# A nanobody against a DUF2187 protein from Caryophanon

A methionine sits on a strand in the middle of this binding site, with glutamates to one side and loops bearing a proline, asparagines and a tyrosine around it. The target is a DUF2187 domain-containing protein from Caryophanon, possibly just one domain of it, and the binder is a nanobody.

Target sequence: MVKAAVGDHITFTRFNLDLAGTVQKLYDNSVLVELTEDSFKLVMHEIPNEMTVVNHRNYKIVEQMDKAV

Starting nanobody: QVQLVESGGGVVQPGRSLRLSCAASGSTFDIVGMGWYRQAPGKQRELVASIVVGSGRTNYADSVKGRFTISRDNSKNTMYLQMNSLKPEDTAVYYCYAVKALEDSYSEAYLEYYWGQGTQVTVSS

All the structures and outcomes here are computed, with predicted complexes judged at their interface, and nothing is measured. Numbering runs sequentially along each chain rather than following an antibody scheme. Each variant changes the nanobody in the best design so far, and its changes are kept only if it beats that design.

## CDR2 and the target's strands

Do methionine 34 to tryptophan and serine 55 to tyrosine improve binding, or are they a liability? They're a predicted liability. Originally, Met34 in CDR1 only grazes target Asn49, while Ser55 in CDR2 hydrogen bonds to target Glu34. The variant has no reliable placement on the target, so crowding by the larger rings is only a guess.

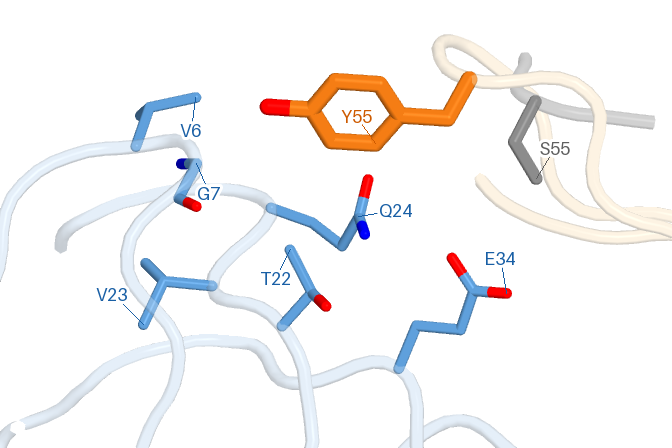
Serine 55 to tyrosine, with the old side chain in gray, the new one in orange and target residues, including Gln24 and Glu34, in blue. Only one of the repeated predictions is pictured each time, with dashes for its possible hydrogen bonds; the text counts only contacts that most of the models share.

Tighter or looser binding after valine 52 to tryptophan and glutamate 103 to aspartate? Much tighter, the prediction says. Val52 in CDR2 rests on target Glu34, Glu50 and Met51. As the pose shifts, tryptophan spreads across target Gln24, Leu32, Val33, Glu34 and Met51, and hydrogen bonds to Glu34. Its broad ring and polar NH seem suited to this partly greasy, partly acidic surface.

In CDR3, Glu103 simply leans on target Tyr27. The shorter aspartate keeps that contact and hydrogen bonds to the target's backbone from Asp28 to Ser30, and to the Asn29 and Ser30 side chains. Either change could be responsible, and both go forward.

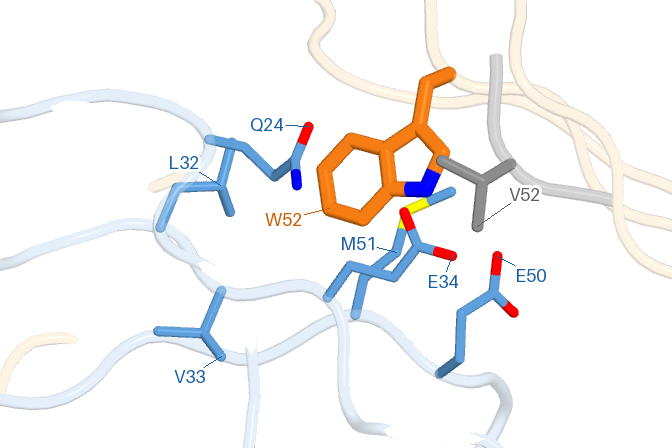
Valine 52 to tryptophan, beside target Gln24, Leu32, Glu34 and Met51.

Do tryptophan 52 to valine and serine 105 to tyrosine cost us anything in binding? Yes, the predicted loss is large. Valine reaches only target Glu34 and Met51, and in the shifted pose the binder's Asp103 loses its hydrogen bonds to target Asn29. Position 105 in CDR3 hardly meets the target with either side chain, which makes the missing tryptophan the likelier cause.

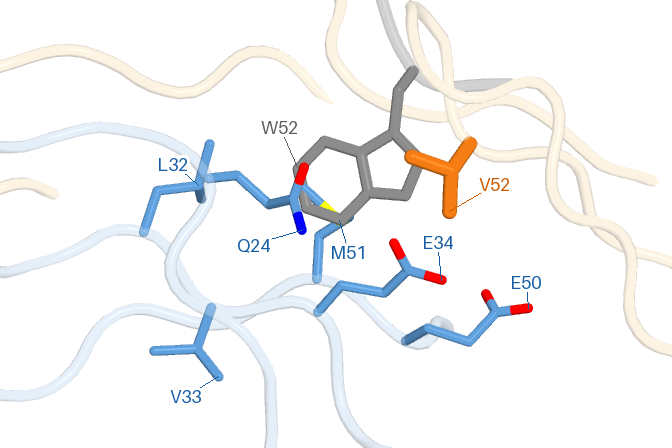
Tryptophan 52 to valine, beside target Leu32, Glu34 and Met51.

## CDR3 and the target's Asn49 and Asn58

For binding, is the variant with tyrosine 97 to arginine and glutamate 108 to valine an upgrade or a downgrade? A steep downgrade, as modelled. Tyr97 lies against target Asn49 and hydrogen bonds to it, while Glu108 forms a salt bridge with target Arg57 and a hydrogen bond to target Asn58. Valine can make neither polar link, and arginine lacks tyrosine's ring. No dependable complex emerges to show which matters more.

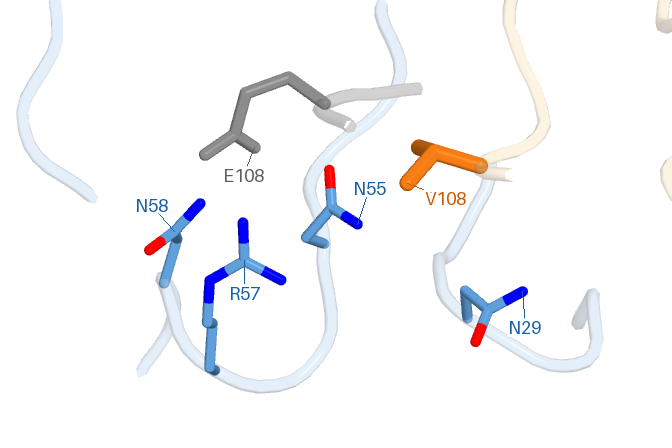
Glutamate 108 to valine near target Arg57 and Asn58, with the variant laid onto the earlier design's pose.

Could glycine 33 to valine and glutamate 108 to glutamine weaken the interaction? Yes, they are predicted to weaken it. Valine gives CDR1 a contact with target Met51, which glycine only skims. But the uncharged glutamine leaves target Arg57 and Asn58 to rest on target Val53, and the binder's Tyr97 loses its hydrogen bond to target Asn49. The lost polar contacts may outweigh the added packing.

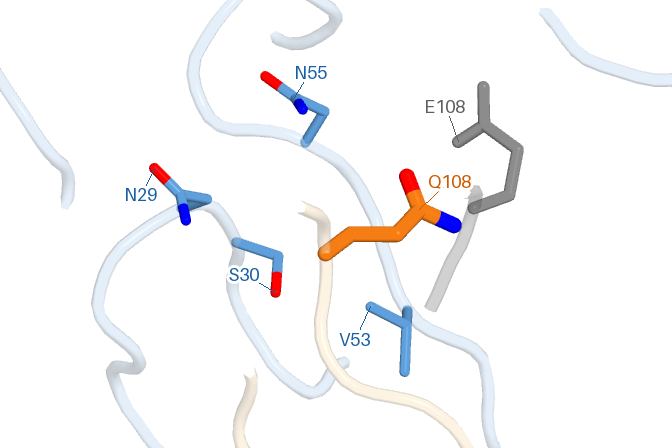
Glutamate 108 to glutamine near target Val53 and Asn55, with the old binder laid onto the new pose.

## Around the target's Glu50, Tyr27 and Val53

Do serine 50 to arginine and isoleucine 51 to threonine help binding, or hurt it? They're expected to hurt badly, and the variant finds no convincing pose. Ser50 in CDR2 hydrogen bonds to target Glu50, while Ile51 barely reaches target Met51. Arginine facing glutamate sounds attractive, but a space that suits serine may be too small for it. Threonine could also disturb the nanobody's own packing.

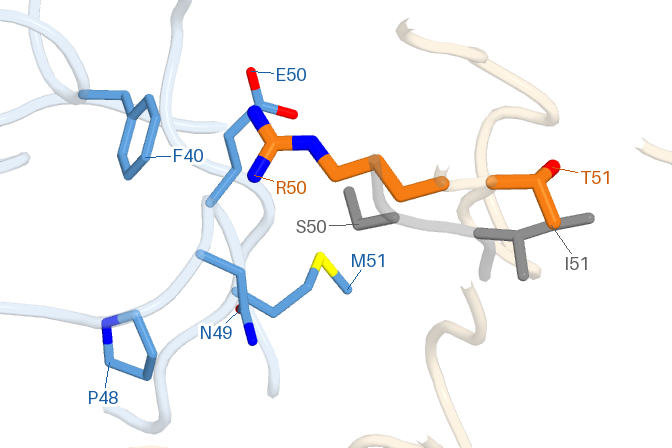
Serine 50 to arginine and isoleucine 51 to threonine, near target Asn49, Glu50 and Met51.

Is binding tighter or looser with alanine 101 to tryptophan and aspartate 104 to phenylalanine? Far looser, by prediction. The small Ala101 sits against target Tyr27, and Asp104 just brushes target Asn29 and Asn55. Where the new rings would go is uncertain, but a tryptophan may well overfill the spot alanine occupies.

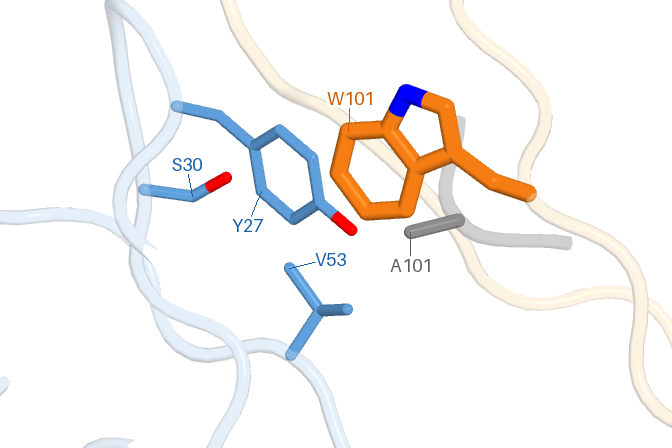
Alanine 101 to tryptophan, near target Tyr27, Ser30 and Val53.

Is there a binding cost to isoleucine 51 to leucine and leucine 111 to phenylalanine? Yes, a heavy computed cost, with no trustworthy docking left. Ile51 has little contact to lose, but Leu111 in CDR3 nestles against target Met51, Thr52 and Val53. Both changes stay hydrophobic, which suggests that shape matters, either against this strand or within the nanobody.

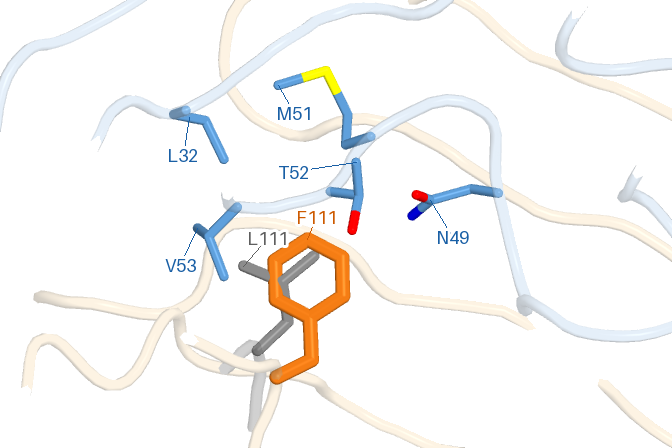
Leucine 111 to phenylalanine, near target Met51, Thr52 and Val53.

Is the variant with glutamate 108 to methionine and tyrosine 113 to asparagine a step up or down in binding? A long step down in the model, which cannot place it with confidence. Methionine has no charge to offer target Arg57 and is a poor partner for target Asn58. Asparagine removes the CDR3 ring that covers target Pro48 and hydrogen bonds to target Asn49. Either loss could matter.

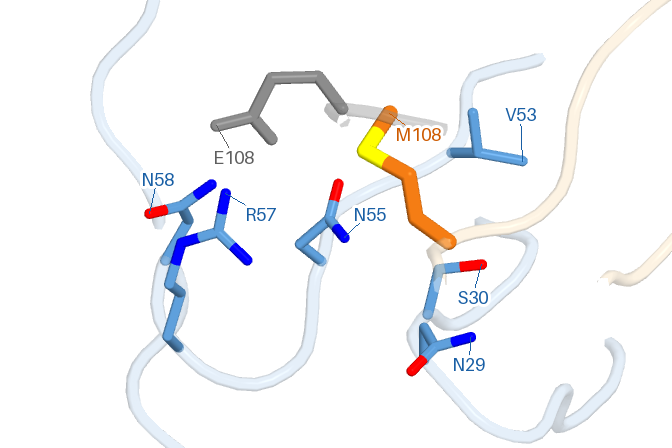
Glutamate 108 to methionine near target Arg57 and Asn58, with the variant laid onto the earlier design's pose.

## CDR2 and the target's glutamates

Might tryptophan 52 to glycine and serine 107 to proline weaken the interaction? Yes, it likely weakens a great deal. Glycine trades all the ring's packing for a backbone hydrogen bond to target Glu50. The pose moves, and the binder's Arg57 loses its salt bridge with target Glu34. Position 107 stays at the fringe near target Asn55, so the lost ring is the more obvious explanation.

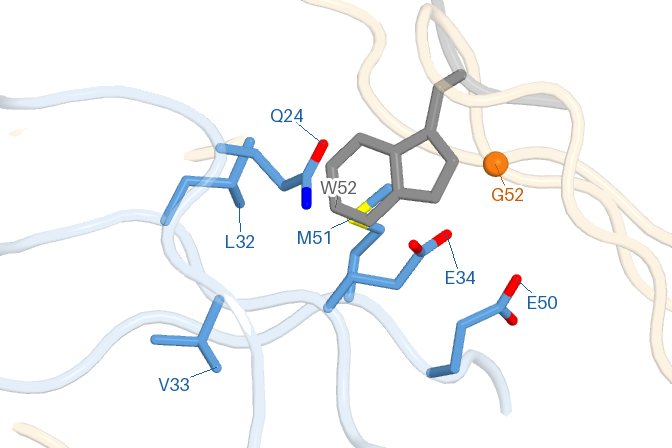
Tryptophan 52 to glycine, beside target Leu32, Glu34, Glu50 and Met51.

Are arginine 57 to serine and aspartate 104 to tyrosine a help to binding or a liability? Neither; the prediction is about neutral. Serine gives up the packing and salt bridge with target Glu34, and position 104 still scarcely touches the target. Elsewhere, the binder's Trp52 gains a hydrogen bond to target Glu50, while its Glu108 loses the salt bridge to target Arg57. These salt bridges may be dispensable, or their loss may be offset. The changes are not kept.

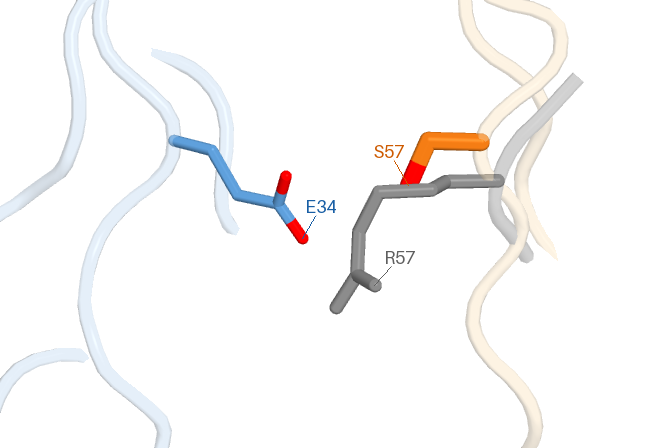
Arginine 57 to serine, next to target Glu34.

Tighter or looser after tryptophan 52 to valine and aspartate 104 to serine? The model says much looser. Valine again shrinks the footprint to target Glu34 and Met51, and as the binder shifts, its Asn59 loses hold of target Glu50. Ser104 adds a backbone hydrogen bond to target Asn29, apparently too little to compensate.

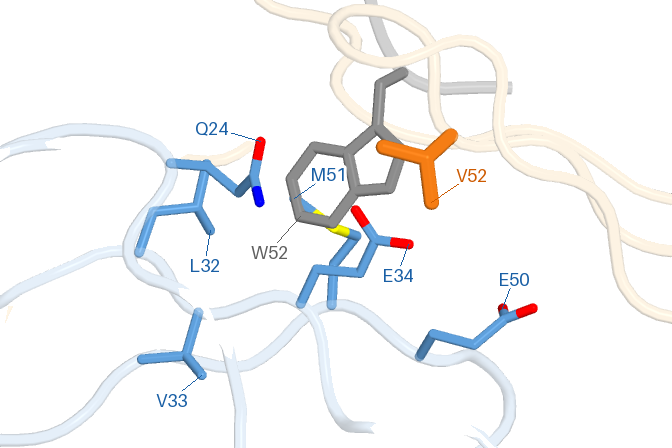
Tryptophan 52 to valine, with target Gln24, Leu32, Glu34 and Met51.

Do asparagine 59 to isoleucine and aspartate 104 to serine cost any binding? No, they bring a predicted gain, and both go forward. Isoleucine in CDR2 drops asparagine's hydrogen bond to target Glu50 but still presses against it, and the binder's Trp52 now hydrogen bonds to that glutamate. Ser104 stays peripheral, although removing a negative charge could help near an acidic target. The contacts don't settle the cause, since the same Trp52 bond also appears in variants that bring no gain.

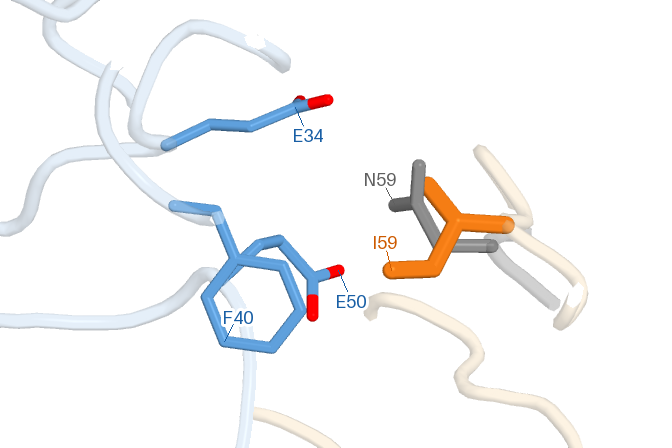
Asparagine 59 to isoleucine, near target Glu34, Phe40 and Glu50.

## The target's loops and the strands between them

For binding, are tryptophan 52 to valine and leucine in place of aspartate 103 an upgrade or a downgrade? A major predicted downgrade. Valine keeps contact with target Glu34, Glu50 and Met51 but cannot hydrogen bond through its side chain. Leucine touches only target Tyr27, abandoning the bonds to Asn29 and Ser30. The pose shifts, plausibly because both anchors are gone.

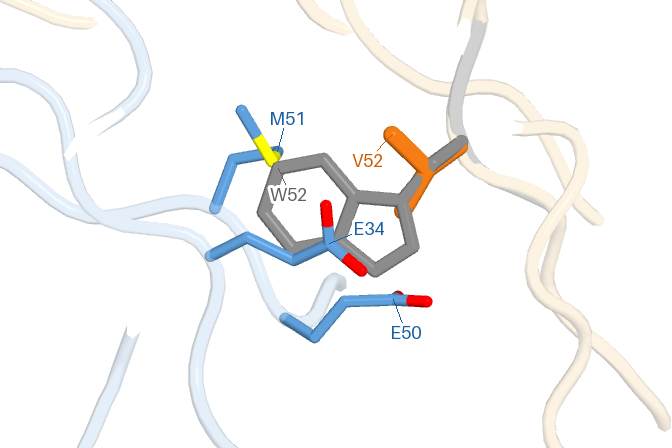
Tryptophan 52 to valine near target Glu34, Glu50 and Met51, with the old binder laid onto the new pose.

Could tyrosine 97 to asparagine and tyrosine 113 to histidine weaken binding? Yes, and the expected drop is large. Both tyrosines pack against target Asn49 and hydrogen bond to it. Asn97 hardly reaches that far, and His113 keeps only target Pro48. The binder's framework Tyr37 picks up a bond to Asn49, but this loop seems to need the reach of the CDR3 tyrosines.

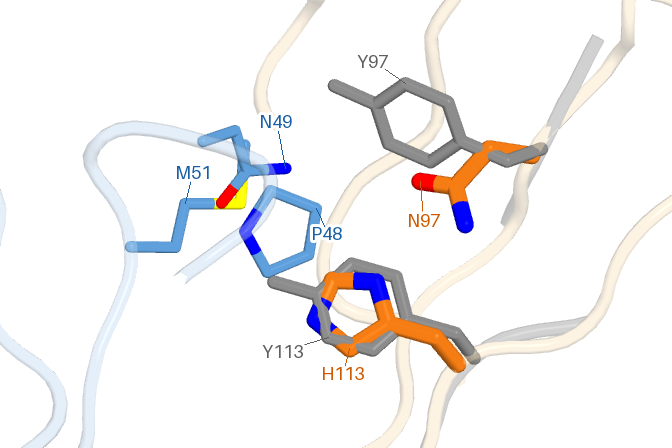
Tyrosine 113 to histidine and tyrosine 97 to asparagine, near target Pro48, Asn49 and Met51.

Do aspartate 103 to methionine and alanine 109 to phenylalanine improve binding, or set it back? They set it far back in the prediction, leaving the pose unresolved. Methionine cannot reproduce aspartate's hydrogen bonds to target Asn29 and Ser30. Ala109 sits against target Val53 with its backbone bonded to target Asn55, a close approach that may leave no room for a ring.

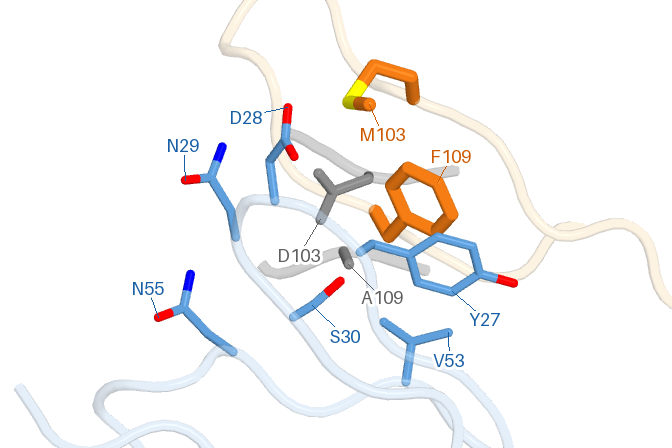
Aspartate 103 to methionine and alanine 109 to phenylalanine, near target Tyr27, Asn29, Ser30, Val53 and Asn55.

Is the grip tighter or looser after isoleucine 59 to lysine and serine 105 to tyrosine? Looser, as computed. Lysine lies against target Glu50 as isoleucine does, without forming a salt bridge, and position 105 still only grazes target Asn29. The loss may be indirect: the binder's Trp52 no longer hydrogen bonds to target Glu34, and its Tyr113 stops packing against target Asn49.

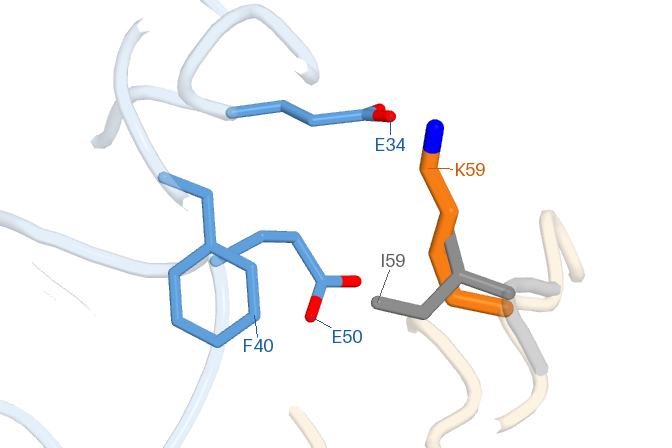
Isoleucine 59 to lysine, near target Glu34, Phe40 and Glu50.

Do tryptophan 52 to leucine and aspartate 103 to isoleucine cost us binding? Yes, a great deal by prediction. Leucine covers target Glu34, Glu50 and Met51 but misses Gln24, Leu32 and Val33. Isoleucine retains only target Tyr27. The hydrogen bonds at both positions vanish and the pose moves, suggesting that hydrophobic bulk alone is not enough.

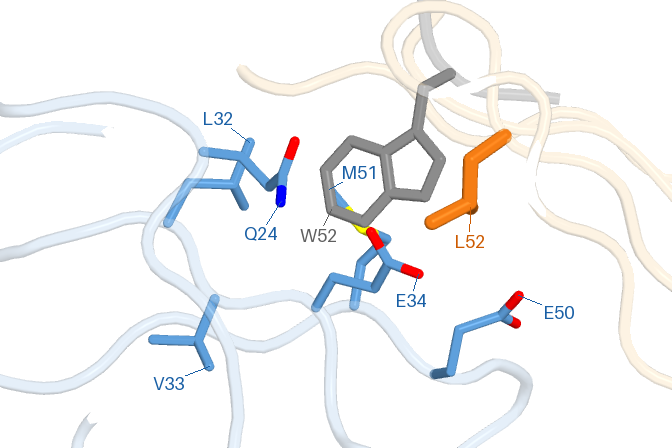
Tryptophan 52 to leucine, beside target Gln24, Leu32, Glu34 and Met51.

## What this surface asks of a binder

The best design overall carries valine 52 to tryptophan, asparagine 59 to isoleucine, glutamate 103 to aspartate and aspartate 104 to serine. Its modelled interface is confident, and it is predicted to bind far better than the start.

Final nanobody: QVQLVESGGGVVQPGRSLRLSCAASGSTFDIVGMGWYRQAPGKQRELVASIWVGSGRTIYADSVKGRFTISRDNSKNTMYLQMNSLKPEDTAVYYCYAVKALDSSYSEAYLEYYWGQGTQVTVSS

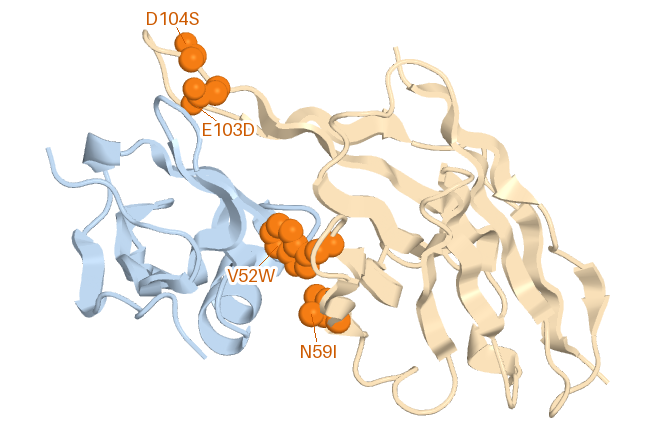
The whole final complex, with the target in pale blue, the binder in pale orange and the side chains that differ from the start as orange spheres.

Every variant pairs its changes, so lessons about single positions are inferences. The predictions most consistently favor tryptophan at binder position 52, spanning the target's strands around Leu32 and Met51 and hydrogen bonding to its glutamates. They also favor a short, polar aspartate at 103 for the target's Asn29–Ser30 loop, and tyrosines at 97 and 113 for its Pro48–Asn49 loop.

Around those anchors, the favored binder keeps serine at 50 and isoleucine at 59 against target Glu50, glutamate at 108 toward target Asn58, leucine at 111 on the Met51 strand, and small alanines at 101 and 109. The predictions argue against shrinking Trp52 or those tyrosines, making position 103 greasy, or adding bulk where small residues already meet the target. Positive charge is no shortcut on this acidic surface either, as the variants with arginine at 50 or lysine at 59 are both predicted to bind worse.